The target is an NHR domain-containing protein.

Target sequence: MLAATDATLQHRPVGSRQYYTLFGSGMERRTSAPPLSLNLESPRFHPHAKGKNIRLDSQLRRATRQNSFCDGVTFSQRPVQLYQKVRLQLTTVHSGWSGALRFGFTSLDPGELASADIPKYACPDLVMRPGYWATALPERLALRDSVLAFWADWHGRVFYSVNEGEPVLFHCDLSTGRPLWAIIDIYGITQEVTLLG

Starting minibinder sequence: MKKYIKLKFNGITFNLEDRSDLVEFLIQALGKHFGVSRSSVINALAKLPEDASPEEILKAVLKLLKKIKNKEGYKVVKKFYKESLKQ

Modelled complex:
Amino acid sequence: MLAATDATLQHRPVGSRQYYTLFGSGMERRTSAPPLSLNLESPRFHPHAKGKNIRLDSQLRRATRQNSFCDGVTFSQRPVQLYQKVRLQLTTVHSGWSGALRFGFTSLDPGELASADIPKYACPDLVMRPGYWATALPERLALRDSVLAFWADWHGRVFYSVNEGEPVLFHCDLSTGRPLWAIIDIYGITQEVTLLG
Amino acid sequence: MKKYIKLKFNGITFNLEDRSDLVEFLIQALGKHFGVSRSSVINALAKLPEDASPEEILKAVLKLLKKIKNKEGYKVVKKFYKESLKQ
């Protein structure tokens, strides 16, 4: 069972020693466990690789679509690790519209995009390009204050979960040999999202 | 940030900065509220030049709504058209 087995990969024991080995190299010395500072370095939105209708807060953790429905594409500032859950709270939702946020991953550094190269929508515009994988959150799941988590596994499968519910597989051919950045397209009924630590 | 057209709908002010913003706004405003399909709106605008003004776009949508006899949608877009003339 792809979904059930892959959903439990996050339960692999990740000992202090394994963490040191994954990140341990001559310059960076880690003692035994990931430091609490990794949890204090909350993920951030990319400060300038974004659609024209996105406003970011000063901490780069909250993204709001303003002015219209288009050009609400955002990205994470830094790469996301395999199995790392990107967690978003849907902090503002306007149910009078149609469609909801789109989300996924890219293997291309968004910092290298010119603003004119960021299209109106992640779906279909970005996902037609190599190195972009994204899906739309079903409207029935896109409720105010819900928490969306999404992540990729070692086998190139991409999942999401809402409010810690059952994982949903939405891609299976993601290329895992390069760093990945999160894609978040704030669209439709979704007007504001907040990245959680 | 340059403003193309500013429109108010359901108590919300939309600052639409180009044609694509306006077209998506019209699709969203006419879809769920008045049952007008995305393709109908897109097809109604197909003959317009790429540099069509907001007023020309709104007129094309009014023509569509009159043709399909969508009275309530027409009333709403007529209000948008009147707003566009004041800018």

Every structure here, and every gain, loss or tie in binding, is computed rather than measured.

## Round 1: D21->E

The starting design is the first template, meaning the best design so far. In its first helix, D21 forms salt bridges with target K52 and K120, hydrogen-bonds to target S68 and lies near the target's like-charged D71. The likely effect of D21->E is that binding gets much weaker. No reliable pose emerges. The charge is unchanged, so the extra length presumably fits poorly in this particular design.

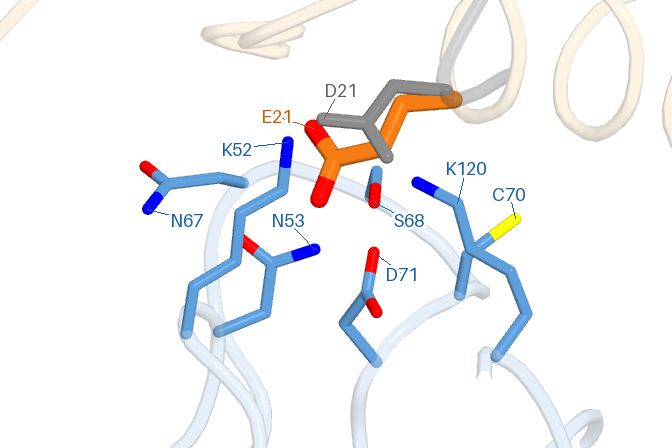
D21->E is overlaid on the template's pose, with the old side chain gray, the new one orange and target residues, including K52, S68 and K120, blue. Dashes in these pictures mark polar contacts in a single prediction; the discussion ignores those that don't recur across predictions.

## Round 2: Q28->N

Further along that helix, binder Q28 rests against target F69 and W97 and hydrogen-bonds to the target's Y187 and S98 backbone. The Q28->N variant probably binds the target worse. Its placement is uncertain, but an amide one carbon shorter may be unable to reach both partners.

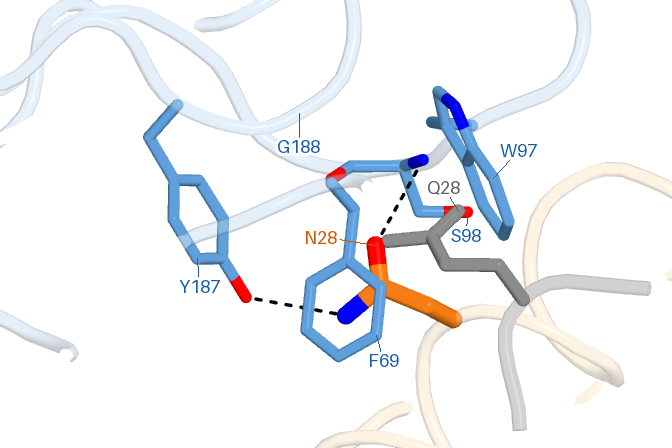
Q28->N is shown with target F69, W97, S98 and Y187.

## Round 3: N15->E + D21->E

Binder N15, on the second strand, hydrogen-bonds to target N67, including backbone to backbone, while binder D21 bridges the two target lysines. The complex bearing N15->E + D21->E is likely far looser than with the template. There is no dependable pose, and since D21->E alone fares similarly, this says little about position 15.

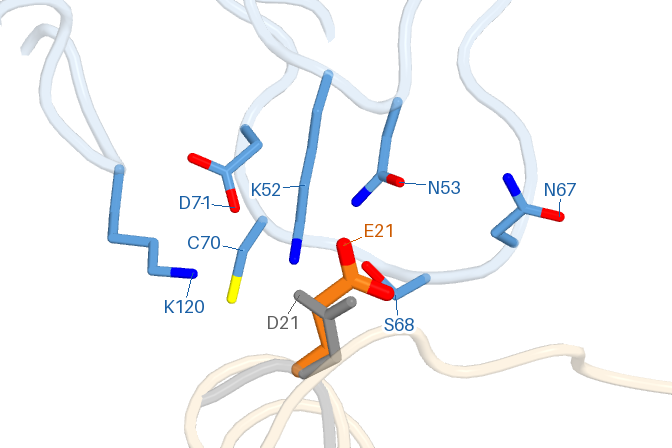
D21->E is overlaid on the template's pose near target K52, S68 and K120.

## Round 4: N15->E + L16->S

Binder N15 holds target N67, and its strand neighbor L16 touches target S68. The likely effect of N15->E + L16->S is that binding gets neither stronger nor weaker. Both sets of contacts disappear, and binder F14 leaves target W97. In possible compensation, binder E15 gains a backbone hydrogen bond with target K120, and binder I12 settles against target S68 and W97. The template stays.

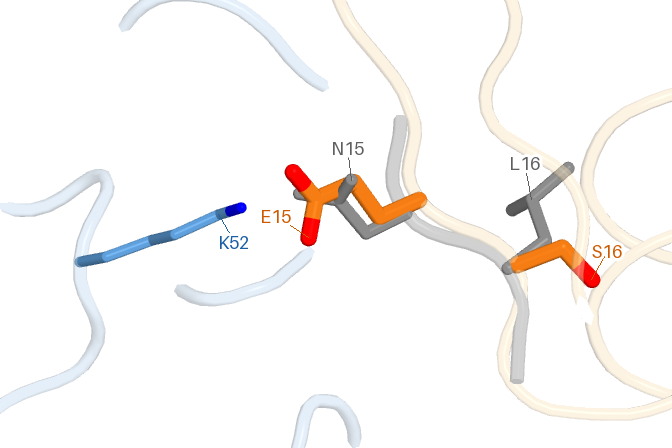
N15->E + L16->S is shown with target K52, the old binder overlaid on the new pose.

## Round 5: H33->R

Binder H33, in the loop after the first helix, hydrogen-bonds to the backbone of target G96. The H33->R variant probably binds the target much better. The arginine keeps that bond and lies against target G96 and W97, while binder Q28 gains packing with target S98. Arginine's long side chain plausibly covers surface that histidine cannot reach. This variant becomes the template.

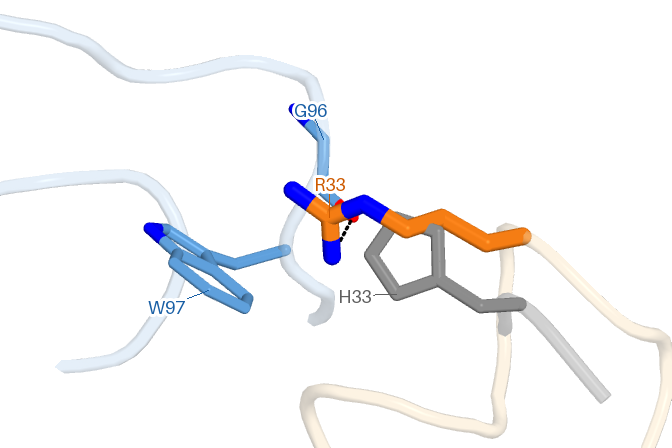
H33->R is shown beside target G96 and W97.

## Round 6: F9->N

On the binder's first strand, F9 leans against target W97. The complex bearing F9->N is likely far looser than with the template. No clear binding mode is predicted. A small polar amide is presumably a poor substitute for a phenyl ring against tryptophan.

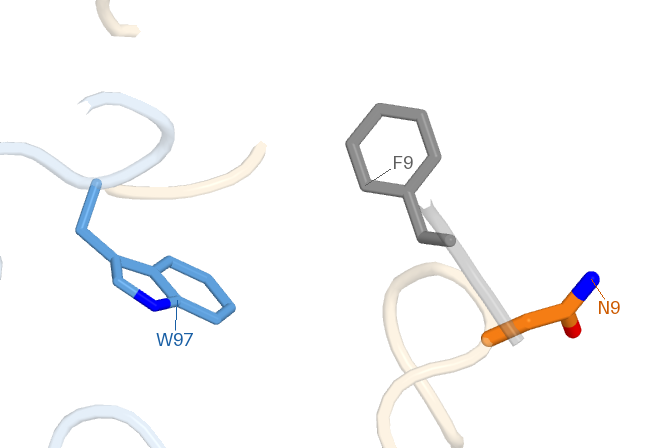
F9->N is shown beside target W97.

## Round 7: F25->D

Binder F25, in the first helix, only grazes target F69. The likely effect of F25->D is that binding gets much weaker. The variant cannot be placed reliably, and so slight a contact hardly explains the loss. The ring may instead support the binder's own fold, where a buried charge would be costly.

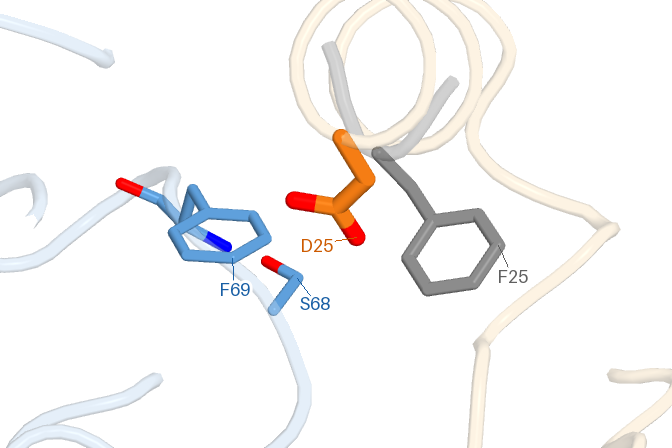
F25->D is overlaid on the template's pose near target S68 and F69.

## Round 8: L16->P

Binder L16 touches target S68 from the second strand. The L16->P variant probably binds the target far worse. Proline makes no lasting contact, binder N15 loses its hydrogen bonds to target N67, and binder F14 leaves target W97. Instead, binder T13 pairs with the backbone of target S68, and binder N10 and I12 meet target W97. Serine is tolerated here in round 4, so the likely cause is proline's constrained backbone and missing NH, both ill suited to a strand.

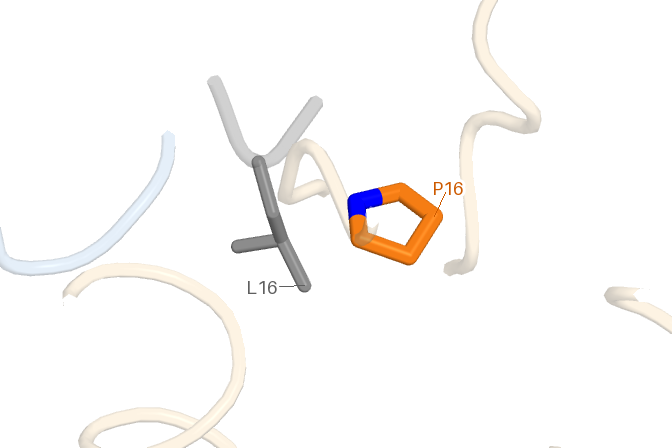
L16->P is shown with the old binder overlaid on the new pose and no target residue close enough to draw.

## Round 9: F14->S

On the same strand, binder F14 contacts both F69 and W97 of the target. The complex bearing F14->S is likely much looser than with the template. No trustworthy pose results. Serine is probably too small and polar to cover these two aromatic side chains.

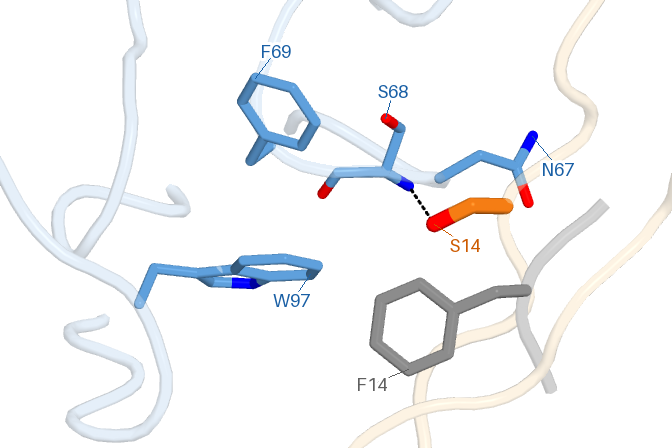
F14->S is shown with target N67, S68, F69 and W97.

## Round 10: N15->E

Binder N15, the partner of target N67, now changes alone. The likely effect of N15->E is that binding gets weaker. The glutamate again trades target N67 for a backbone hydrogen bond with target K120. Binder E17 and D21 gain packing against that lysine, but binder E17 loses its salt bridge to target K52. The trade appears unfavorable here. Round 4's tie may depend on having serine at binder position 16 or histidine at 33.

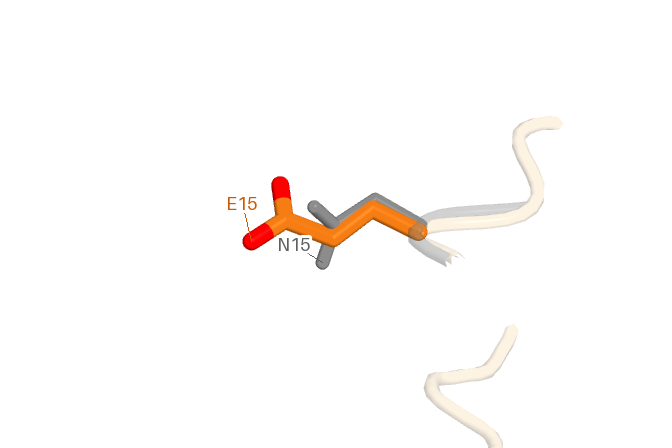
N15->E is shown with the old binder overlaid on the new pose and no target residue in drawing range.

## Round 11: E17->L + K32->E

Both binder residues sit in loops and form salt bridges, E17 with target K52 and K32 with target E139. Binder K32 also hydrogen-bonds to the backbone of target S95 and W97. The E17->L + K32->E variant probably binds the target much worse. Its pose is unresolved. One swap removes a charge and the other would set acid against acid, so either could be responsible.

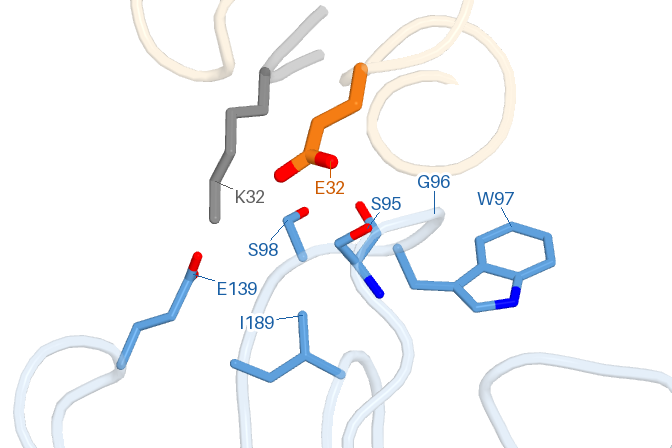
K32->E is shown with target S95, W97 and E139.

## Round 12: Y4->K + D21->E

Binder Y4 lies in a loop with no lasting target contact. In this template, binder D21 touches target S68 and C70 and pairs with target K120. The complex bearing Y4->K + D21->E is likely tighter than with the template. Binder E21 now forms its salt bridge with target K52 and hydrogen-bonds to target N53 and S68, while binder K4 stays off the interface.

The longer reach may help, yet the same swap fares badly in rounds 1 and 3. The difference could come from binder K4, R33 or both, so neither new swap earns sole credit. Both are carried into the new template.

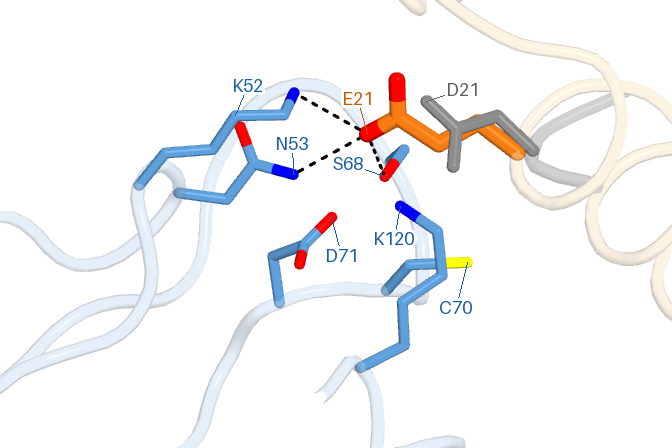
D21->E is shown with target K52, N53, S68 and K120.

## Round 13: S20->E + E21->D

In the binder's first helix, S20 touches target K120, and E21 engages target K52, N53 and S68. The likely effect of S20->E + E21->D is that binding gets weaker. Binder E20 touches target K120 without forming a salt bridge. Binder D21 pairs with that lysine but gives up target K52 and N53. This suggests that the longer acid suits position 21 in this template, though S20->E may also cost something.

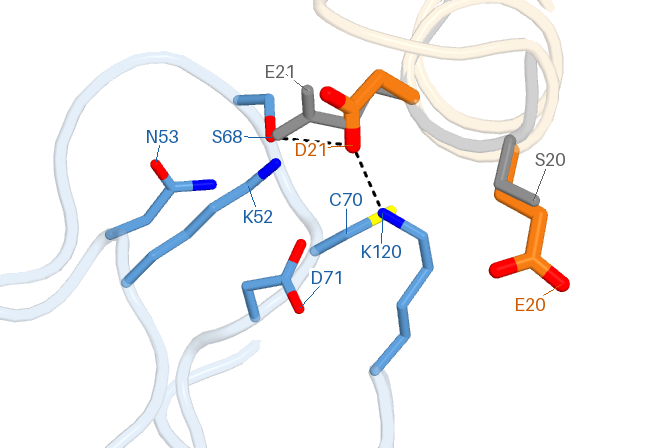
S20->E + E21->D is shown with target K52, N53, S68 and K120.

## Round 14: E17->D + F80->L

Binder E17 pairs with target K52, while F80, in the binder's fourth helix, has no regular target contact. The E17->D + F80->L variant probably binds the target far worse. Neither new residue holds the target, and the second strand shifts: binder N15 releases target N67, and binder T13 pairs with target S68. Aspartate may be too short for the salt bridge, or leucine may disturb the fold.

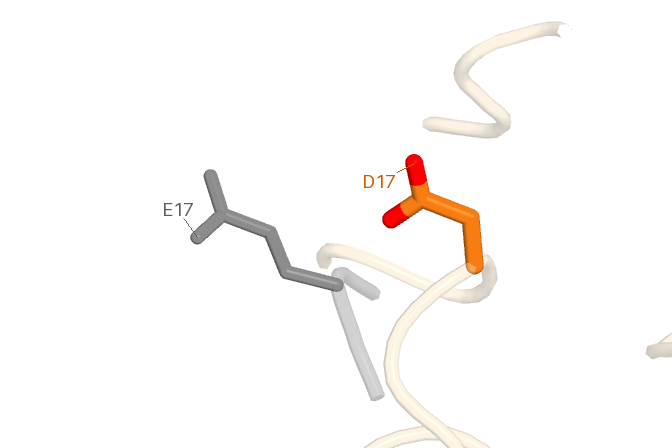
E17->D is shown with the old binder overlaid on the new pose and no target residue near enough to appear.

## Round 15: R38->N

From the binder's second helix, R38 hydrogen-bonds to target Y187. The complex bearing R38->N is likely looser than with the template. Asparagine keeps no stable target contact, presumably because it cannot span the distance to the tyrosine.

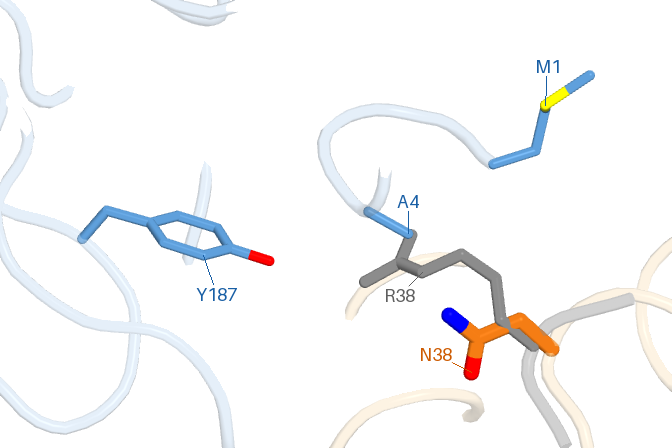
R38->N is shown with target M1, A4 and Y187.

## Round 16: F14->Q + L16->R

Binder F14 lies against target F69 and W97, while binder L16 now only brushes target N67 and S68. The likely effect of F14->Q + L16->R is that binding gets much weaker. No convincing pose is found. Losing the ring could be enough, as round 9 suggests, although the arginine may contribute.

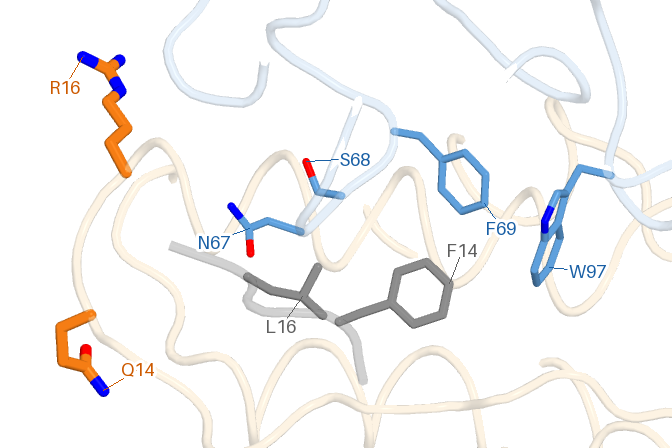
F14->Q + L16->R is overlaid on the template's pose near target N67, S68, F69 and W97.

## What the target favors

The best design is the round 12 template, carrying Y4->K + D21->E + H33->R. It is predicted to bind far better than the start, with a confidently modelled interface.

Final sequence: MKKKIKLKFNGITFNLEDRSELVEFLIQALGKRFGVSRSSVINALAKLPEDASPEEILKAVLKLLKKIKNKEGYKVVKKFYKESLKQ

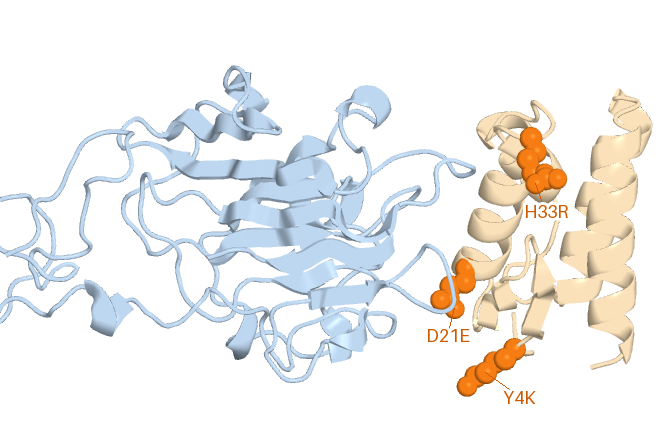
The final complex shows the target in pale blue and the binder in pale orange, with side chains that differ from the start as orange spheres.

The predictions favor aromatic rings at binder positions 9 and 14 against target W97, with position 14 also covering target F69. They favor asparagine at binder position 15, pairing the strand with target N67.

Around this patch, they prefer long polar side chains on the binder: Q28 for target S98 and Y187, K32 for target E139, and R38 for target Y187. Arginine at binder position 33 gives the clearest predicted gain, although it is not among the final model's main contacts. Binder E24 also meets target F69, C70 and Y187, but is never varied.

Target K52 and K120 are matched by acids at binder positions 17, 18 and 21, with glutamate at 21 favored only alongside binder K4 and R33. On the binder, the predictions argue against polar replacements for F9, F14 or F25, proline at 16, shorter side chains at 28 or 38 and, more tentatively, breaking the salt bridges at 17 and 32.